A phenylalanine on one of the target's helices, right after a proline, offers a greasy patch to any binder that can cover it. The target is a NIF system FeS cluster assembly NifU C-terminal domain-containing protein, and the binder is a nanobody.

Target sequence: MNKDLLKKKVESALEEIRPFLLSDGGDISLLSINDNIVKVQLMGNCVSCTVNQMTLKNGVEMTIKNHAPQIKEVISVE

Starting nanobody: QVQLVESGGGLVQAGGSLRLSCAASGRTFSDYAMGWFRQAPGKERDIVAAINSNGRRTYYADSVKGRFTISRDNAKNTVYLQMNSLKPEDTAVYYCNATGLDSRRGGFITSWGQGTQVTVSS

The two are predicted to dock like this:
């Protein structure tokens, strides 16, 4: 029903954190939203930030849930 | 957390230049990546440029690459956007953004300025 609004909220969340990602040579893209489960793809040298990877994934999920509280889970694929 | 105040906007003729400043208050400015976004009426807010916390790496949107330069002065807690060869398409409200990971809570801390208007007349 409101997939377009939900998608806009999730995209706003990703845009908010893009300066952090892009300035370190990474990026993030939205792959899908199904059943309030978001799939994203982290790209670039995010692998080189191993100590920060768990914190980064948690921060992305928190940011998405702040913008779209109905989201149940955020899955990082790649 | 930081508070951000943009300045330097205004009306300029096409082909002209402007330099935007974003002054940050707070102790942890050097922990944040900084970005400039812009939003034209009825449009989505889009990233323009970004610079990492120590200033050694930058990003530019394709539409501004070669014309805009982002820089930062961590001693003055300020980030700049030098805008050259301005076009009417650059007309927008420009927003400063500070984004960092909070090691204490494990999430992003993001701050936005209130924006400064840039109008490029043809």
């Amino acid at each position: 029903m409101n997939k377009d609004l939900l998608k806009k909220k999730v995209e706003s969340a990703l845009e908010e954190i893009r300066p952090f990602l892009l300035s370190d040579g990474g990026d993030i893209s939205l792959l899908s939203i199904n059943d309030n489960i978001v799939k994203v793809q982290l790209m670039g040298n995010c692998v080189s930030c191993t100590v920060n990877q768990m914190t980064l994934k948690n921060g992305v999920e928190m940011t998405i849930k702040n913008h779209a509280p109905q989201i149940k889970e955020v899955i990082s694929v790649e | 957390q930081v508070q951000l105040v943009e300045s330097g906007g205004g009306l300029v003729q096409a082909g002209g230049s402007l330099r935007l400043s974003c002054a940050a208050s707070g102790r942890t400015f050097s922990d944040y990546a900084m970005g400039w976004f812009r939003q034209a009426p009825g449009k989505e807010r889009d990233i323009v440029a970004a610079i990492n916390s120590n200033g050694r790496r930058t990003y530019y949107a394709d539409s501004v690459k070669g014309r805009f330069t982002i820089s930062r002065d961590n001693a003055k807690n300020t980030v700049y956007l030098q805008m050259n060869s301005l076009k009417p398409e650059d007309t927008a409200v420009y927003y400063c953004n500070a984004t960092g990971l909070d090691s204490r809570r494990g999430g992003f801390i993001t701050s936005w300025g209130q924006g400064t208007q840039v109008t490029v007349s043809s």

Every structure and binding effect here comes from a computer model, not from measurement. Numbering runs sequentially along each chain, without an antibody scheme.

That phenylalanine is the target's Phe20. The nanobody's CDR3 loop covers it and reaches a second helix around target Leu56, while framework and CDR2 residues meet target Glu15 through Ser23. Each mutant edits the working design, the best nanobody so far.

We begin with leucine 101 to histidine in CDR3, where the leucine rests against target Phe20, Thr55 and Leu56. The edit is predicted to reduce affinity sharply, and the model cannot place the mutant with confidence. A polar ring probably suits this oily patch poorly.

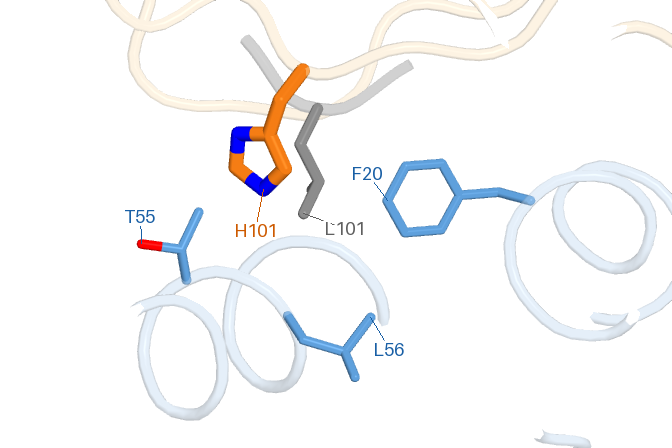
Leucine 101 to histidine, overlaid on the earlier pose by target Phe20, Thr55 and Leu56, with the old side chain gray, the new one orange and target residues blue. These views use one predicted model apiece and draw its polar contacts as dashes; only those that persist from model to model count as bonds in the text.

Glycine 35 to phenylalanine changes a CDR1 residue that only grazes target Pro19. The mutant is a far weaker predicted hit than the working design. No reliable pose emerges, perhaps because the proline leaves no room for a ring.

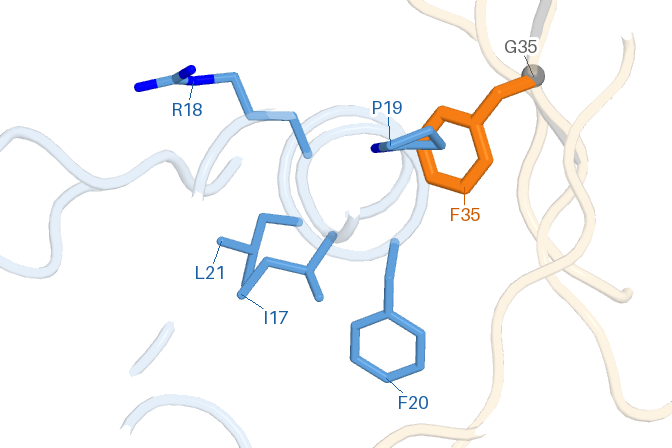
Glycine 35 to phenylalanine, overlaid on the earlier pose near target Pro19 and Phe20.

Phenylalanine 108 to valine alters a CDR3 residue touching target Ile17, Phe20, Leu56, Gly59 and Val60. Once it is introduced, the modelled interaction weakens greatly and the pose becomes uncertain. Valine is hydrophobic too, but probably too short to bridge the two helices.

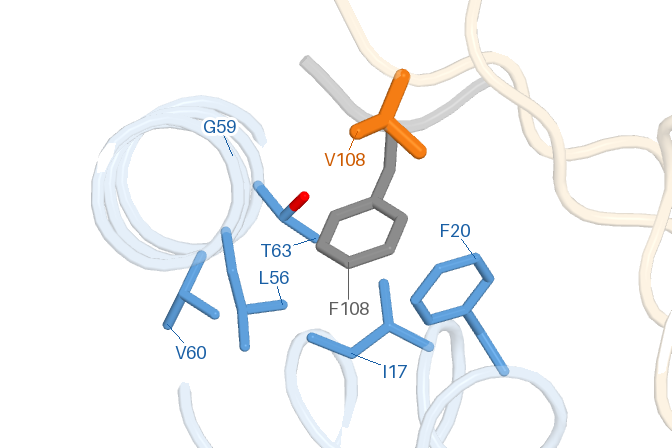
Phenylalanine 108 to valine, overlaid on the earlier pose among target Ile17, Phe20, Leu56 and Val60.

In CDR2, asparagine 52 to threonine comes with tyrosine 59 to phenylalanine. The old residues lie against target Ser23 and Leu22, respectively. Together the edits reduce predicted affinity. Both contacts survive, but binder Phe37, Ile47 and Thr99 lose touch with target Glu15, Arg18 and Ile17. The nanobody may shift slightly, though neither edit alone can be blamed.

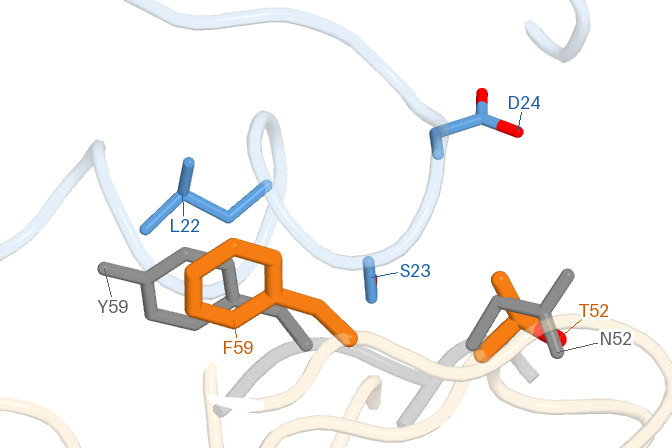
Asparagine 52 to threonine and tyrosine 59 to phenylalanine, near target Leu22, Ser23 and Asp24.

Isoleucine 51 to serine, also in CDR2, replaces a residue that just brushes target Ser23. The predicted hit is comparable to the working design, which stays unchanged. Serine brushes the same residue, suggesting that this side chain contributes little to the interface.

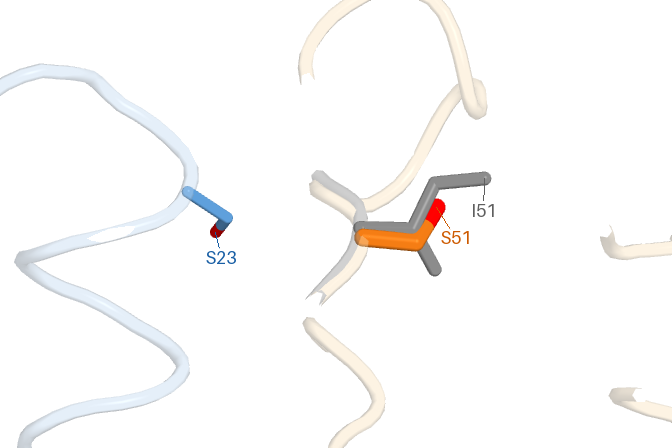
Isoleucine 51 to serine, beside target Ser23.

Next, glycine 107 to proline accompanies phenylalanine 108 to histidine. The glycine skims target Gly59 and Met62, and the phenylalanine sits between the helices. With both introduced, the computed interaction weakens severely, leaving no trustworthy pose. Proline could distort the loop, or histidine could be too polar for its surroundings.

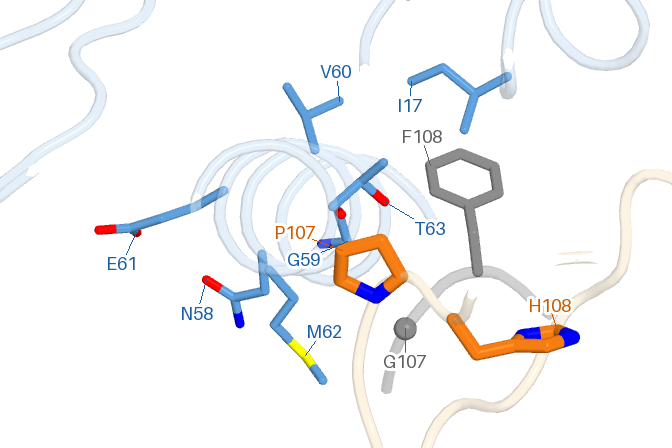
Glycine 107 to proline and phenylalanine 108 to histidine, overlaid on the earlier pose by target Ile17, Gly59 and Met62.

Threonine 99 to proline replaces a CDR3 residue that hydrogen-bonds to the backbone of target Glu16 and touches Ile17 and Phe20. The predicted loss of affinity is large, and the pose is unresolved. Proline has neither a hydroxyl nor a backbone NH to donate, so it likely forfeits that bond.

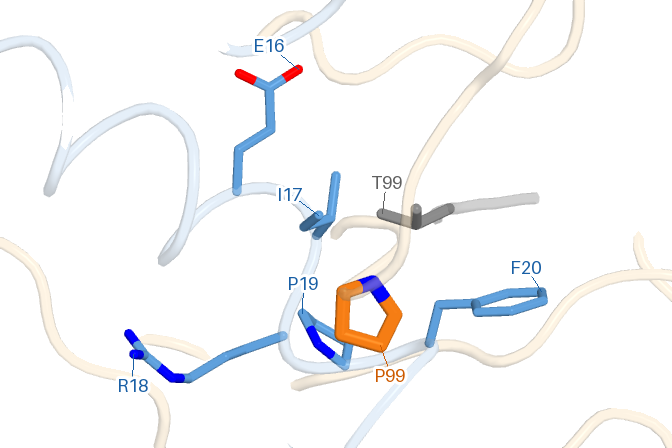
Threonine 99 to proline, overlaid on the earlier pose by target Glu16 through Phe20.

Glycine 100 to histidine is paired with serine 103 to tyrosine in CDR3. The glycine grazes target Phe20, and the serine has no consistent partner. This mutant is a stronger predicted hit and becomes the working design. Binder Tyr103 now leans on target Thr55, while His100 makes no lasting contact. The tyrosine's reach is a plausible cause, although histidine could help by shaping the loop.

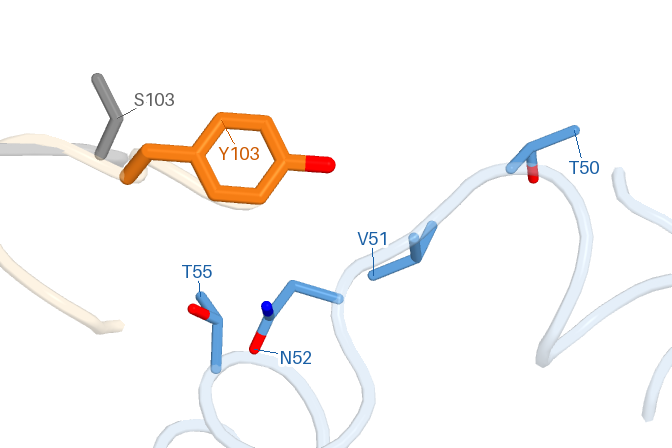
Serine 103 to tyrosine, near target Thr50, Val51 and Thr55.

Glycine 35 to tyrosine returns to the position beside target Pro19. Once it is introduced, the modelled interaction weakens drastically, with no dependable pose. Tyrosine fares like phenylalanine, which points to bulk as the problem.

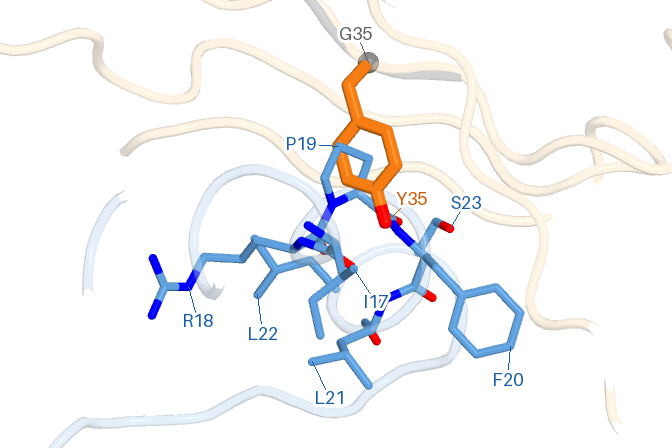
Glycine 35 to tyrosine, overlaid on the earlier pose near target Pro19 and Phe20.

Glycine 107 to tyrosine revisits the residue skimming target Gly59 and Met62. The edit is predicted to enhance affinity and joins the working design. The new ring lies against target Met62. Methionine's flexible, sulfur-containing side chain is a good partner for aromatics, which likely explains the gain.

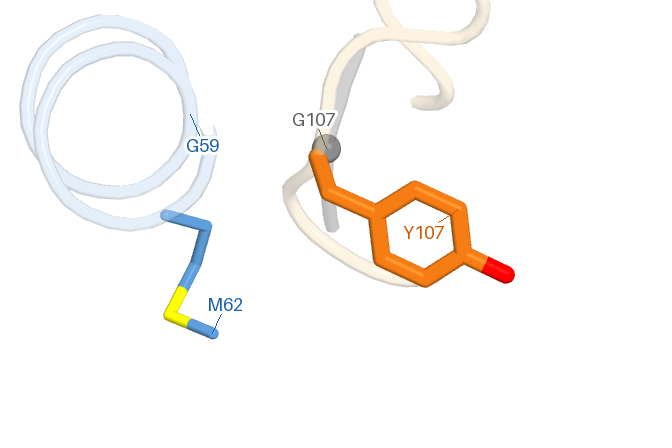
Glycine 107 to tyrosine, beside target Gly59 and Met62.

Arginine 57 to tyrosine in CDR2 comes with leucine 101 to isoleucine. The arginine lightly touches target Ser23 and Asp24, and the leucine covers target Phe20, Thr55 and Leu56. The mutant is a much weaker predicted hit. Isoleucine keeps those partners, but the tyrosine brushes only Ser23, and binder Thr110 loses its hydrogen bond to target Glu16. Lost attraction to the aspartate or altered side-chain branching could matter, though the contacts hardly explain so large a drop.

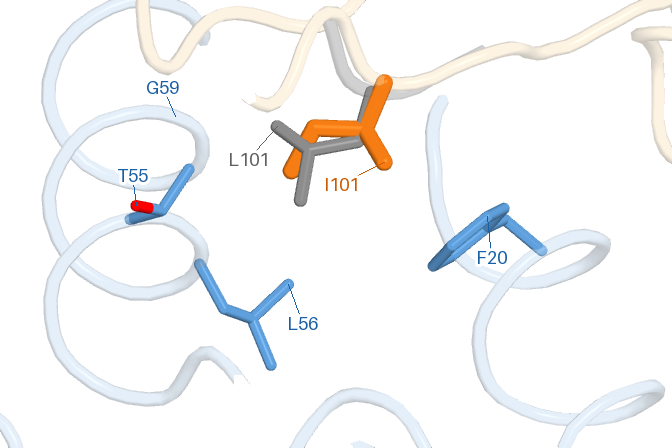
Leucine 101 to isoleucine, against target Phe20, Thr55 and Leu56.

Glycine 106 to leucine changes a CDR3 residue whose backbone hydrogen-bonds to target Asn58 and Gly59. With leucine in place, the predicted interaction weakens. Both bonds remain and packing against target Thr55 and Asn58 is added, so contacts do not account for the result. The loop may need a backbone shape that glycine adopts more easily.

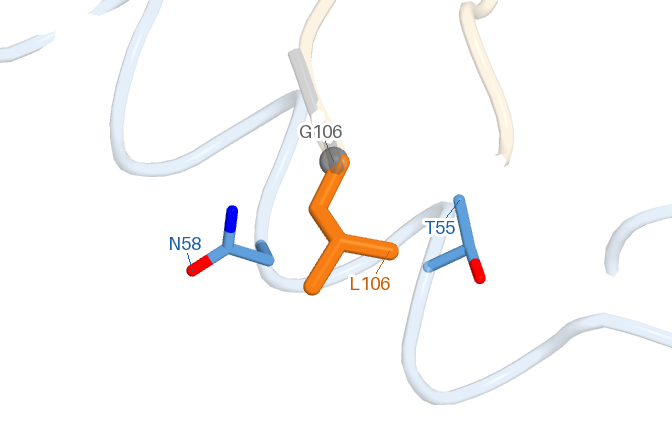
Glycine 106 to leucine, near target Thr55 and Asn58.

Isoleucine 109 to valine and threonine 110 to serine trim two CDR3 neighbors. The isoleucine has no regular target contact, while the threonine touches and hydrogen-bonds to target Glu16. The pair raises predicted affinity and is carried forward. Valine still has no steady partner, and serine touches Glu16 without the bond.

Elsewhere, binder Arg45 gains a salt bridge to target Glu15, and binder Thr99 and Tyr103 reach target Pro19 and Val51. Binder Asn97 loses a bond to the target's Glu16 backbone, and binder Thr99 and Leu101 release target Ile17 and Phe20. The smaller side chains may let the nanobody settle differently, but their contributions cannot be separated.

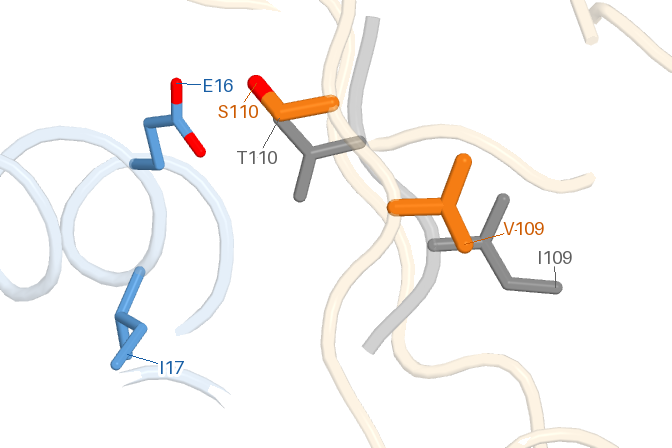
Isoleucine 109 to valine and threonine 110 to serine, near target Glu16 and Ile17.

Serine 110 to lysine puts a positive charge where the serine meets target Glu16. The mutant is a far weaker predicted hit. Lysine touches the glutamate without forming a salt bridge. Binder Arg45 loses its bridge to target Glu15, and the new contacts with target Pro19 and Val51 vanish, while packing returns on target Ile17, Phe20 and Leu56. The long side chain seems to undo the resettling.

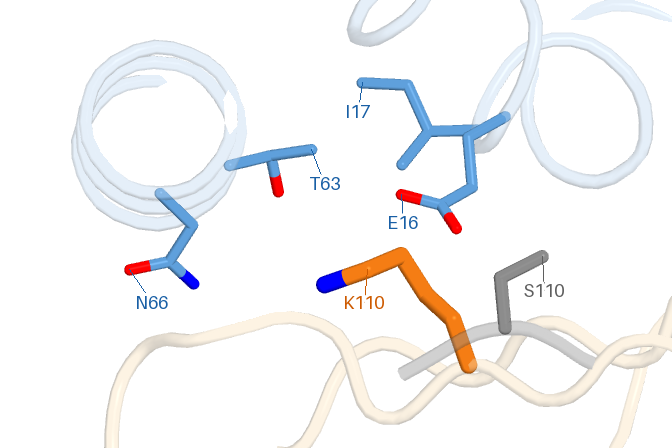
Serine 110 to lysine, near target Glu16, Ile17, Thr63 and Asn66.

Phenylalanine 108 to histidine now comes alone. The phenylalanine touches target Ile17, Phe20, Leu56, Gly59 and Thr63, and its backbone hydrogen-bonds to Thr63. After the edit, the computed interaction weakens steeply and no convincing pose is found. Taken with the valine result, this suggests that the position needs both size and hydrophobicity.

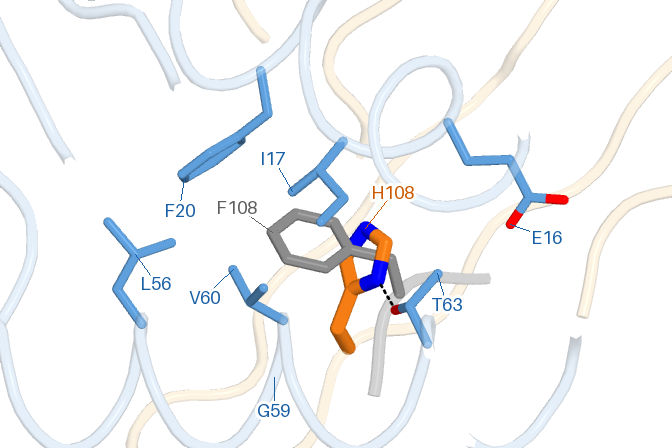
Phenylalanine 108 to histidine, overlaid on the earlier pose among target Ile17, Phe20, Leu56 and Thr63.

Alanine 33 to leucine in CDR1 accompanies tyrosine 59 to phenylalanine. The alanine sits against target Phe20 and the tyrosine against target Leu22. Predicted affinity falls heavily, and the model cannot settle on a pose. Leucine may crowd Phe20, but the tyrosine's hydroxyl could also matter, since both mutants lacking it score lower.

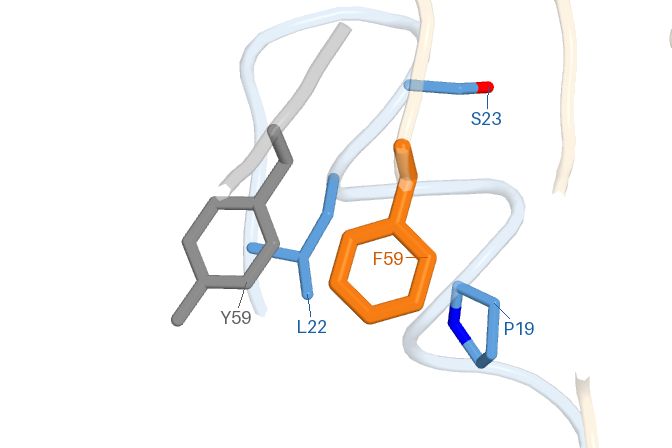
Tyrosine 59 to phenylalanine, near target Pro19, Leu22 and Ser23.

The best design overall carries His100, Tyr103, Tyr107, Val109 and Ser110, all in CDR3. It is predicted to bind far better than the starting nanobody, with a confidently modelled interface.

Final nanobody: QVQLVESGGGLVQAGGSLRLSCAASGRTFSDYAMGWFRQAPGKERDIVAAINSNGRRTYYADSVKGRFTISRDNAKNTVYLQMNSLKPEDTAVYYCNATHLDYRRGYFVSSWGQGTQVTVSS

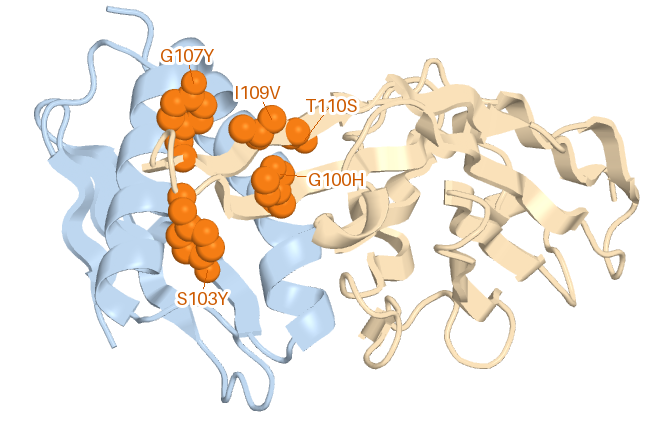
The final complex, with the target pale blue, the binder pale orange and side chains that differ from the start as orange spheres.

Against this target, the predictions favor a hydrophobic center: binder Phe108 wedged between the helices, with leucine retained at 101. Around it they favor aromatic reach, with binder Tyr107 on target Met62 and Thr63, and binder Tyr103 on target Val51 and Thr55, hydrogen-bonded to the Thr50 backbone. The target's acidic edge takes polar partners: binder Arg45 for Glu15, and binder Thr99 and Trp112 for Glu16. Binder Phe37, Ile47, Ala50 and Tyr59 cover the stretch around target Pro19 and Leu22, and binder Asn52 bonds to target Asp24.

The predictions also favor small residues at binder positions 35, 106 and 110, and more tentatively at 33. They argue against histidine at 101 or 108, valine at 108, proline at 99, rings at 35, and lysine at 110, even with a glutamate close by.